The starting design is a 73-residue, three-helix minibinder modelled against a hemerythrin-like domain-containing protein from Mycobacteriaceae. Every structure and binding effect described here is computed, not measured.

Target sequence: MVETFVHSTDDVVEFLRGQHNQIKDMFDDVVHASGSPARERAFVELRQLLAVHETAEEMVVHPRARRDIDGGDIIVDARLLEEHEAKEQLAALEDMDIDSQEFMDALIVFKATVVDHAEREETPRSSTGSSATSPQMS

Starting design: QSWYSWLFLGKYSPSLIERAERLKEQLEERIERAERRLEEADDDDEREYYRALIEIYEELLRFIREVLEHARR

Backbone model:
Amino acid sequence: MVETFVHSTDDVVEFLRGQHNQIKDMFDDVVHASGSPARERAFVELRQLLAVHETAEEMVVHPRARRDIDGGDIIVDARLLEEHEAKEQLAALEDMDIDSQEFMDALIVFKATVVDHAEREETPRSSTGSSATSPQMS
Amino acid sequence: QSWYSWLFLGKYSPSLIERAERLKEQLEERIERAERRLEEADDDDEREYYRALIEIYEELLRFIREVLEHARR
């Protein structure tokens, strides 16, 4: 029995990173859209991509992480709180005028929320001090 | 409101459907690769790793197929 093979895998993290990069690109499309029709199309596509991606995480990835990762419940609970915050921010954005400064300001905050969340999913938890100085293990 | 309930709001654009189709293809390729590595594996640790990976990707694949079915209505 080797428990390390049952934990989250580098293959799954690499897969998620690819999806996260697509989401980051879509945020840039919304920010840099020329005109209201283009911005609205980009924003709808971003919402839809996020819904697919986050649902897949909540239904498939997170349940297996709870089971398979040491401390997985704590990690997943933190990720779900971040996802809940993102849902609230997205709902607020959908009620704003897409041409307003209010929308753009909120979009920048939303992007930061989503990007920070994605980076936590891509980074394994580790003891930072000990890992960085692993004095003699390598 | 859950991220799952967001899936049913509005029609999916052709470009997003194309992204979902590419995601499906990526998952199929990853499953095939993992199946080959499982067959080639020399010890139980490697076999358990690839079995778990295949299970994860198969569940994701079922989900994305459901998304595509909804998107094409």
């Amino acid at each position: 029995m080797v428990e390390t093979f049952v934990h989250s895998t580098d293959d799954v993290v690499e897969f998620l990173r690819g999806q996260h990069n697509q989401i980051k690109d879509m945020f840039d499309d919304v920010v840099h859209a020329s005109g209201s029709p283009a911005r609205e199309r980009a924003f709808v596509e971003l919402r839809q991509l996020l819904a697919v991606h986050e649902t897949a995480e909540e239904m498939v990835v997170h349940p297996r992480a709870r089971r398979d990762i040491d401390g997985g419940d704590i990690i997943v609970d933190a990720r779900l709180l971040e996802e809940h915050e993102a849902k609230e921010q997205l709902a607020a954005l959908e009620d704003m005028d897409i041409d307003s400064q209010e929308f753009m300001d909120a979009l920048i905050v939303f992007k930061a929320t989503v990007v920070d969340h994605a980076e936590r999913e891509e980074t394994p938890r580790s003891s930072t001090g000990s890992s960085a100085t692993s004095p003699q293990m390598s | 409101q859950s991220w799952y309930s967001w899936l049913f709001l509005g029609k999916y654009s052709p470009s997003l459907i194309e992204r979902a189709e590419r995601l499906k293809e990526q998952l199929e390729e990853r499953i095939e690769r993992a199946e080959r590595r499982l067959e080639e594996a020399d010890d139980d640790d490697e076999r358990e790793y690839y079995r778990a990976l295949i299970e994860i990707y198969e569940e994701l694949l079922r989900f994305i197929r459901e998304v595509l079915e909804h998107a094409r209505r």

The binder's short first helix lays Trp3, Trp6 and Leu7 on a largely nonpolar target patch that includes Leu50, Ala51 and Leu90. The loop after it makes backbone hydrogen bonds to target Arg47 and Gln48. The second and third helices cover target Phe15 and Val60, with salt bridges to target Asp11, Glu14 and Arg64. This design is the first baseline.

Step 1 makes the loop substitution G10H, and computed binding goes down sharply. Neither residue holds a steady target contact, but neighbouring Leu9 loses its backbone hydrogen bond to target Arg47. Glycine may allow a loop shape that histidine cannot easily adopt.

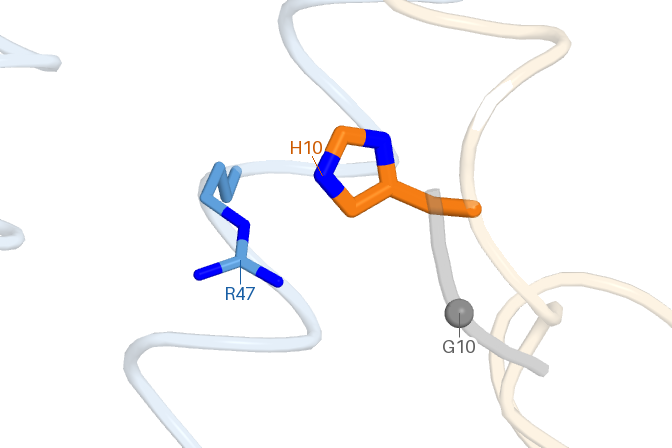
G10H near target Arg47, with the old side chain in gray, the new one in orange and target residues in blue. Each close-up shows one of several predicted models, with close polar atoms joined by dashes; the description keeps to bonds found in a majority of the models.

Step 2 tries E46V in the third helix and leaves computed binding about level. Neither side chain engages the target steadily, which probably explains the tolerance. The baseline keeps Glu46.

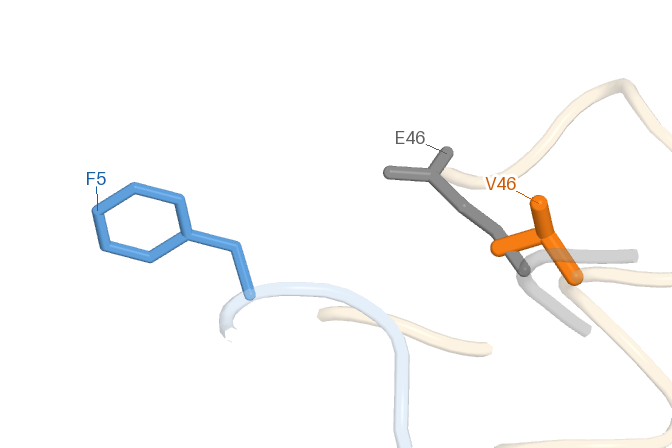
E46V beside target Phe5.

In step 3, E46Y with L60N is predicted to weaken binding greatly. The variant cannot be placed reliably, so its contacts are unknown. Leu60 had rested on target Val60, a poor partner for polar asparagine, though the tyrosine may also contribute.

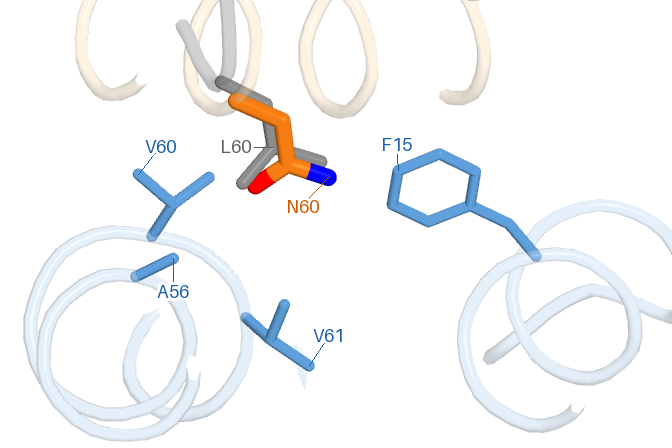
L60N laid onto the baseline pose, with target Phe15, Ala56, Val60 and Val61.

Step 4 pairs Q1E with W3H, and computed binding falls steeply. Trp3 had spread across target Leu50, Ala51, Glu54, Ala86, Lys87 and Leu90, whereas the smaller, more polar histidine reaches only Lys87. Glu1 also lacks the backbone hydrogen bond from Gln1 to that lysine. Lost tryptophan packing is a likely cause, but is not isolated.

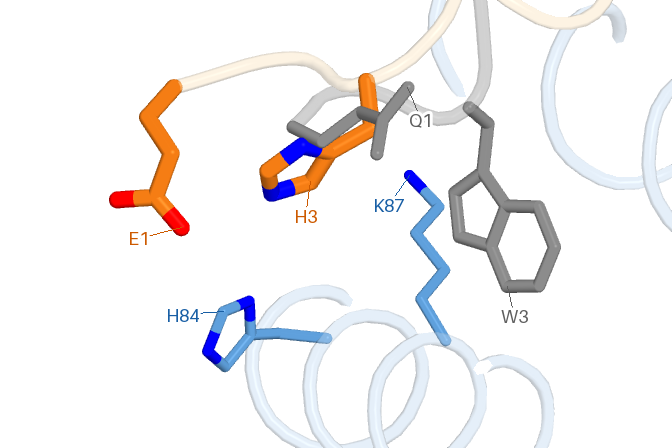
W3H and Q1E near target His84 and Lys87, with the old binder laid onto the new pose.

Step 5 combines W3Y and R19M, which are predicted to weaken binding substantially. Tyr3 packs only against target Lys87, suggesting that a single aromatic ring cannot cover the same surface as an indole. In the second helix, Met19 trades arginine's hydrogen bond to target Gln22 for packing on target Leu49.

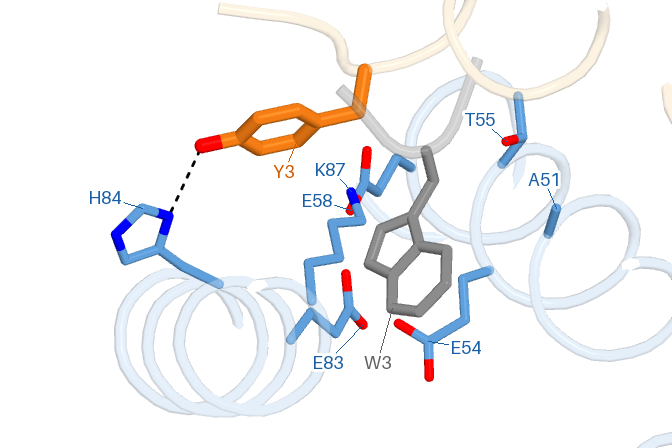
W3Y among target Ala51, Glu54, Glu83 and Lys87.

With Y12H and Y57H in step 6, computed binding drops a long way. Loop position 12 only grazes target Gln48 either way. In the third helix, Tyr57 had hydrogen-bonded to the backbone of target Asp11 and packed on target Phe15. The shorter histidine does neither, making it the likelier source of the loss.

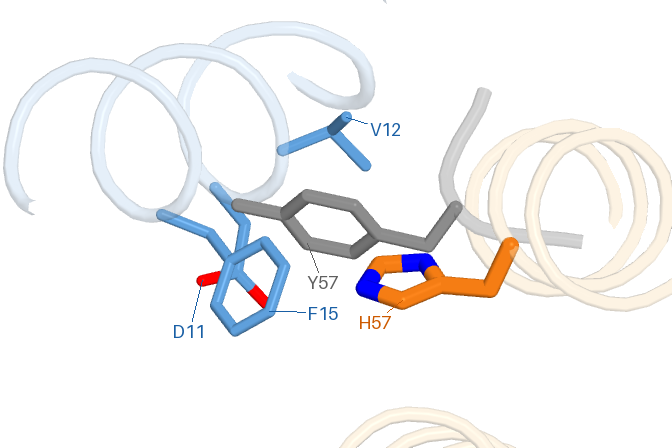
Y57H with target Asp11, Val12 and Phe15.

Step 7 introduces Y49E in the third helix and is predicted to strengthen binding. Tyrosine only brushed target Asp10 and Asp11. Glutamate packs against target Phe5 and His7 and hydrogen-bonds to both backbone and side chain of target Ser8, apparently securing the target's N-terminal segment. Binder Gln26 also gains a hydrogen bond to target Gln19, and binder Arg37 a salt bridge to target Asp11. This variant becomes the baseline.

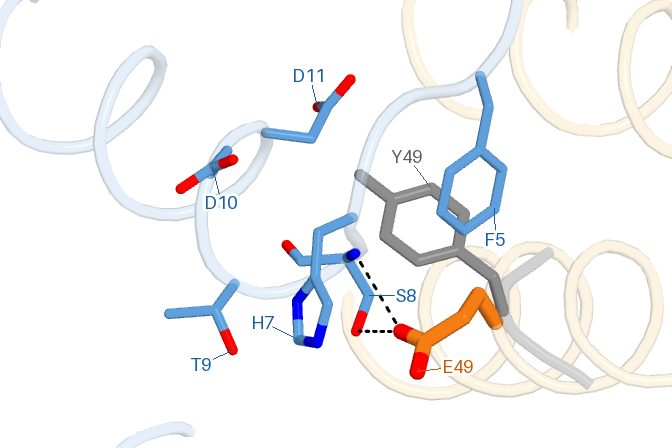
Y49E beside target Phe5, His7, Ser8, Asp10 and Asp11.

Step 8 applies W3Q and E55K, and computed binding goes down heavily. Gln3 retains none of the tryptophan's steady contacts. In the third helix, Lys55 replaces a salt bridge to target Arg64 with a nearby like charge. Either change could be costly.

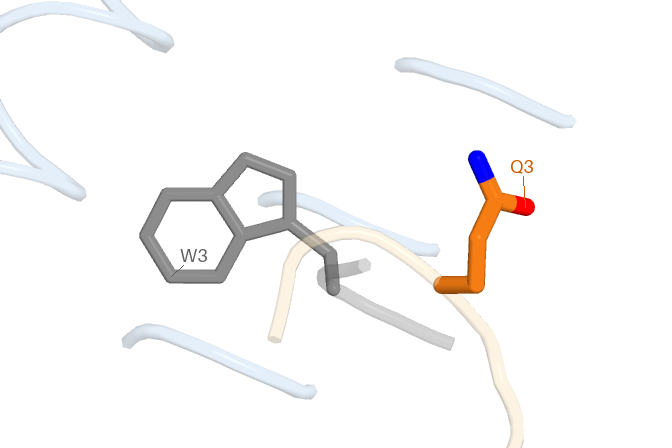
W3Q, with the old binder laid onto the new pose and no target residue close enough to draw.

L16P and E49D, in step 9, are predicted to weaken binding markedly. The binder adopts another pose: position 16 moves from target Gln48 and Leu49 to Glu58 and Met59, while Asp49 pairs with target Arg41. Proline may distort the second helix, but the effects of the two substitutions cannot be separated.

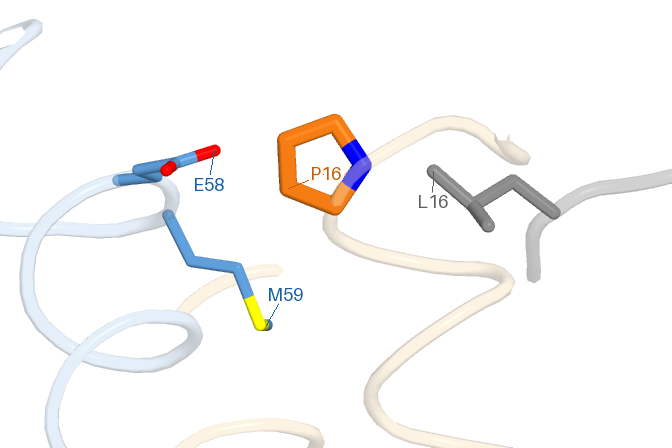
L16P with target Glu58 and Met59, the old binder laid onto the new pose.

Step 10 shortens side chains through L27V and E55D, and computed binding falls considerably. Val27, in the second helix, still packs on target Phe15, but Asp55 scarcely reaches target Arg64. Hydrogen bonds to target Gln19, Gln22 and Ser8 also disappear. Reach appears to matter at one or both positions.

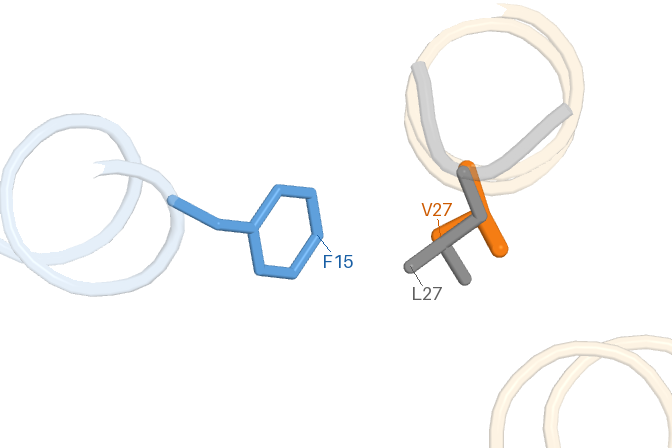
L27V against target Phe15.

In step 11, R33A with L60V is predicted to weaken binding by a wide margin. Ala33, in the second helix, cannot replace arginine's salt bridge to target Asp11. The valine keeps contact with target Val60 but loses target Ala56, so both charge pairing and nonpolar coverage shrink.

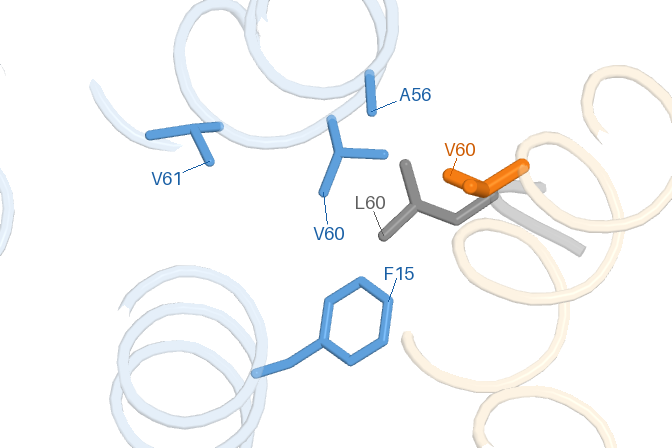
L60V with target Phe15, Ala56, Val60 and Val61.

Step 12 brings Q26S and F63Q, and computed binding drops sharply. Phe63, in the third helix, had covered target Val52, Thr55, Ala56 and Met59, and Gln26 had bonded to target Gln19. The pose changes, leaving Gln63 on target Ile108 and Ser26 at target Asp116. Losing the aromatic ring may help dislodge the binder.

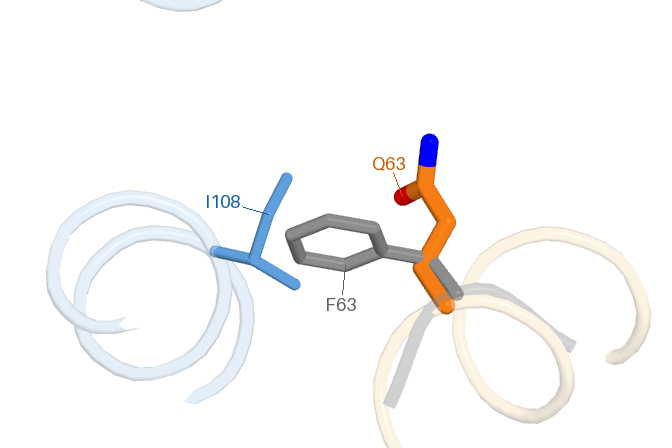
F63Q beside target Ile108, with the old binder laid onto the new pose.

Step 13 tests S13R in the loop, with essentially no change in computed binding. Serine's hydrogen bond to target Glu45 gives way to packing against the like-charged target Arg41. The added contact perhaps offsets the lost bond and the repulsion. Ser13 stays in the baseline.

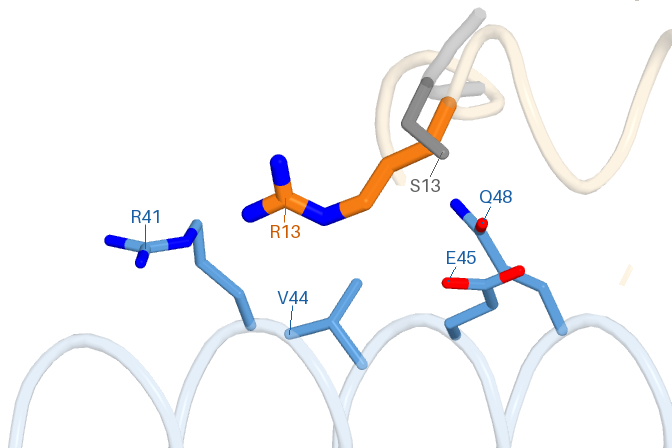
S13R near target Arg41, Val44, Glu45 and Gln48.

Step 14 joins R30I to E46D and is predicted to weaken binding severely. No dependable pose emerges. From the second helix, Arg30 had formed salt bridges to target Asp11 and Glu14 while lying on Phe15, a combination isoleucine cannot offer. Glu46 packs on target Phe5 in this baseline, so shortening it may matter too.

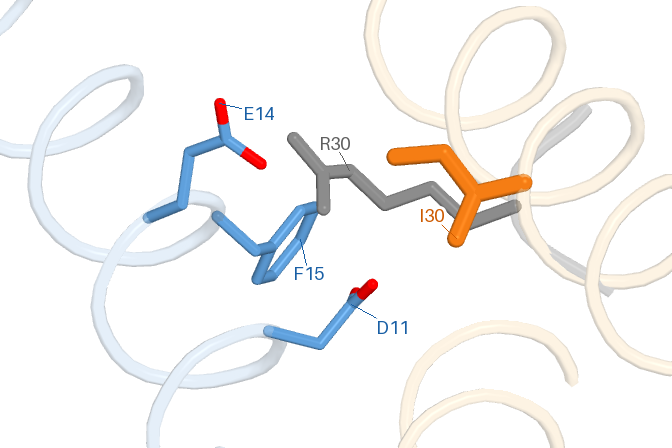
R30I laid onto the baseline pose, with target Asp11, Glu14 and Phe15.

Step 15 makes E49N and E59D, and computed binding goes up. Asn49 keeps glutamate's contacts, adds packing on target Ser8 and hydrogen-bonds to the backbone of target Val6. An amide can both donate and accept hydrogen bonds, which suits exposed backbone. Further along the third helix, Asp59 preserves the packing on target Val60 and the salt bridge to target Arg64. The contacts point toward Asn49, although neither substitution is tested alone. Both enter the baseline.

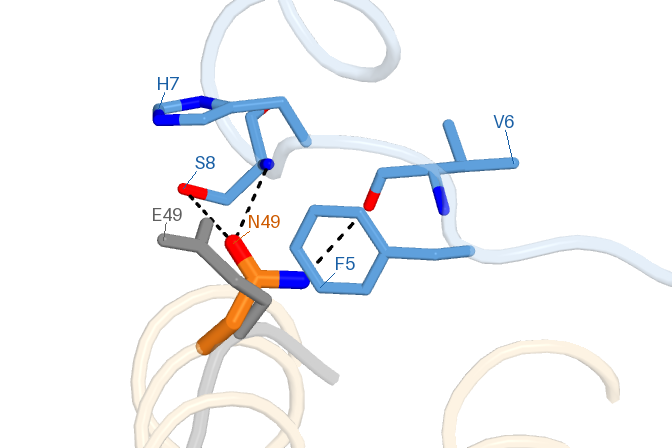
E49N beside target Phe5, Val6, His7 and Ser8.

For Y57I with V67M in step 16, computed binding goes far down, and the binder's placement is uncertain. Isoleucine lacks the ring and hydroxyl with which Tyr57 engaged target Asp11, Val12 and Phe15. Val67, late in the third helix, only skimmed target Val52, and the effect of enlarging it is unknown.

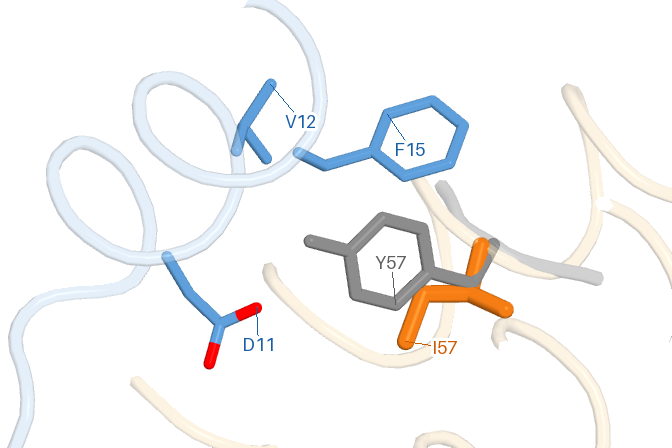
Y57I laid onto the baseline pose, with target Asp11, Val12 and Phe15.

Step 17 combines R30Q and Y57L, which are predicted to weaken binding greatly. The model yields no trustworthy pose. Glutamine removes the charge facing target Asp11 and Glu14, and leucine removes the hydroxyl bonded to Asp11, so both plausibly undermine the same site.

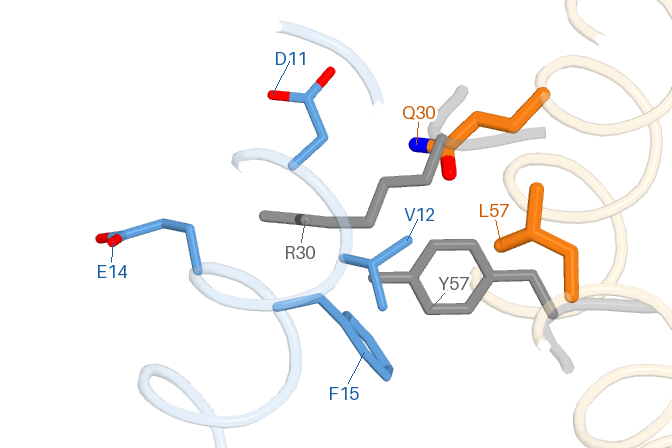
R30Q and Y57L with target Asp11, Val12, Glu14 and Phe15.

In step 18, L9Y and Y57F send computed binding steeply down. Tyr9 keeps the loop's backbone hydrogen bond to target Arg47 and adds packing there. Phe57 retains tyrosine's packing but loses its hydrogen bonds to target Asp11, and binder Arg30 loses its salt bridge to that residue. This suggests the hydroxyl matters, although Tyr9 may share responsibility.

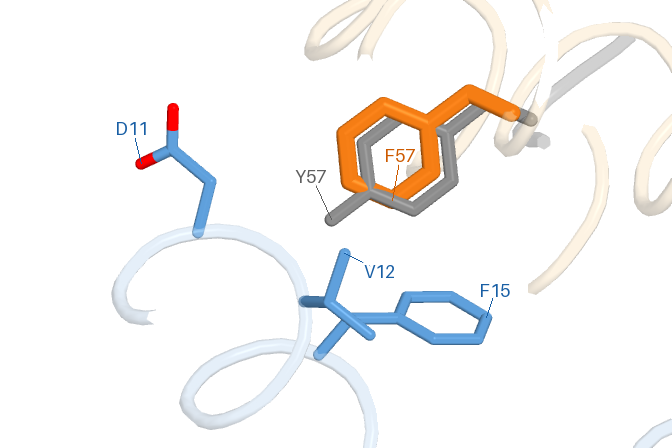
Y57F with target Asp11, Val12 and Phe15.

The best design overall is the step 15 baseline, which differs from the start by Y49N and E59D. Its interface is modelled with confidence, and its predicted binding is much stronger than that of the starting design.

Final design: QSWYSWLFLGKYSPSLIERAERLKEQLEERIERAERRLEEADDDDERENYRALIEIYEDLLRFIREVLEHARR

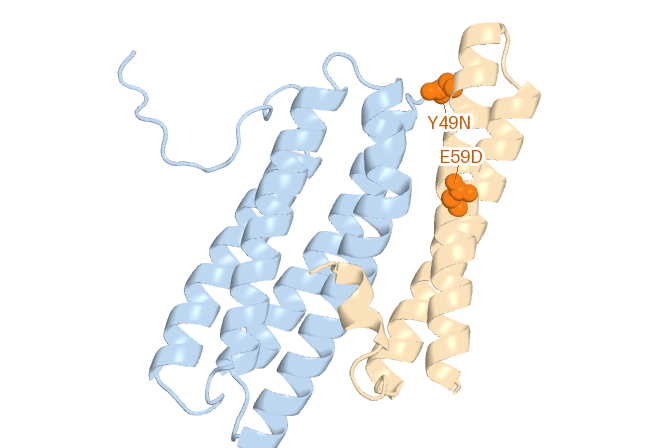
The whole final complex, with the target in pale blue, the binder in pale orange and the side chains that differ from the start as orange spheres.

The predictions favor a binder with broad nonpolar side chains on the target's helices: Trp3 over the patch around target Leu50 and Leu90, Leu60 on target Ala56 and Val60, and Phe63 on target Val52 and Thr55. Around target Asp11, Glu14 and Phe15, they favor the long, positive Arg30 and Arg33, together with both the ring and hydroxyl of Tyr57. Target Arg64 is best met by acidic residues that reach it, here Glu55 and Asp59. Both predicted gains involve a polar side chain at binder position 49 that hydrogen-bonds to the target's N-terminal segment, with asparagine in the best design.

The predictions disfavor histidine in place of the binder's Gly10. With the caveat that these changes were only tried in pairs, they also argue against smaller rings or polar groups at position 3, replacing Tyr57, removing the arginines at 30 and 33, shortening or reversing the charge at 55, smaller or polar residues at 60 and 63, and proline at 16.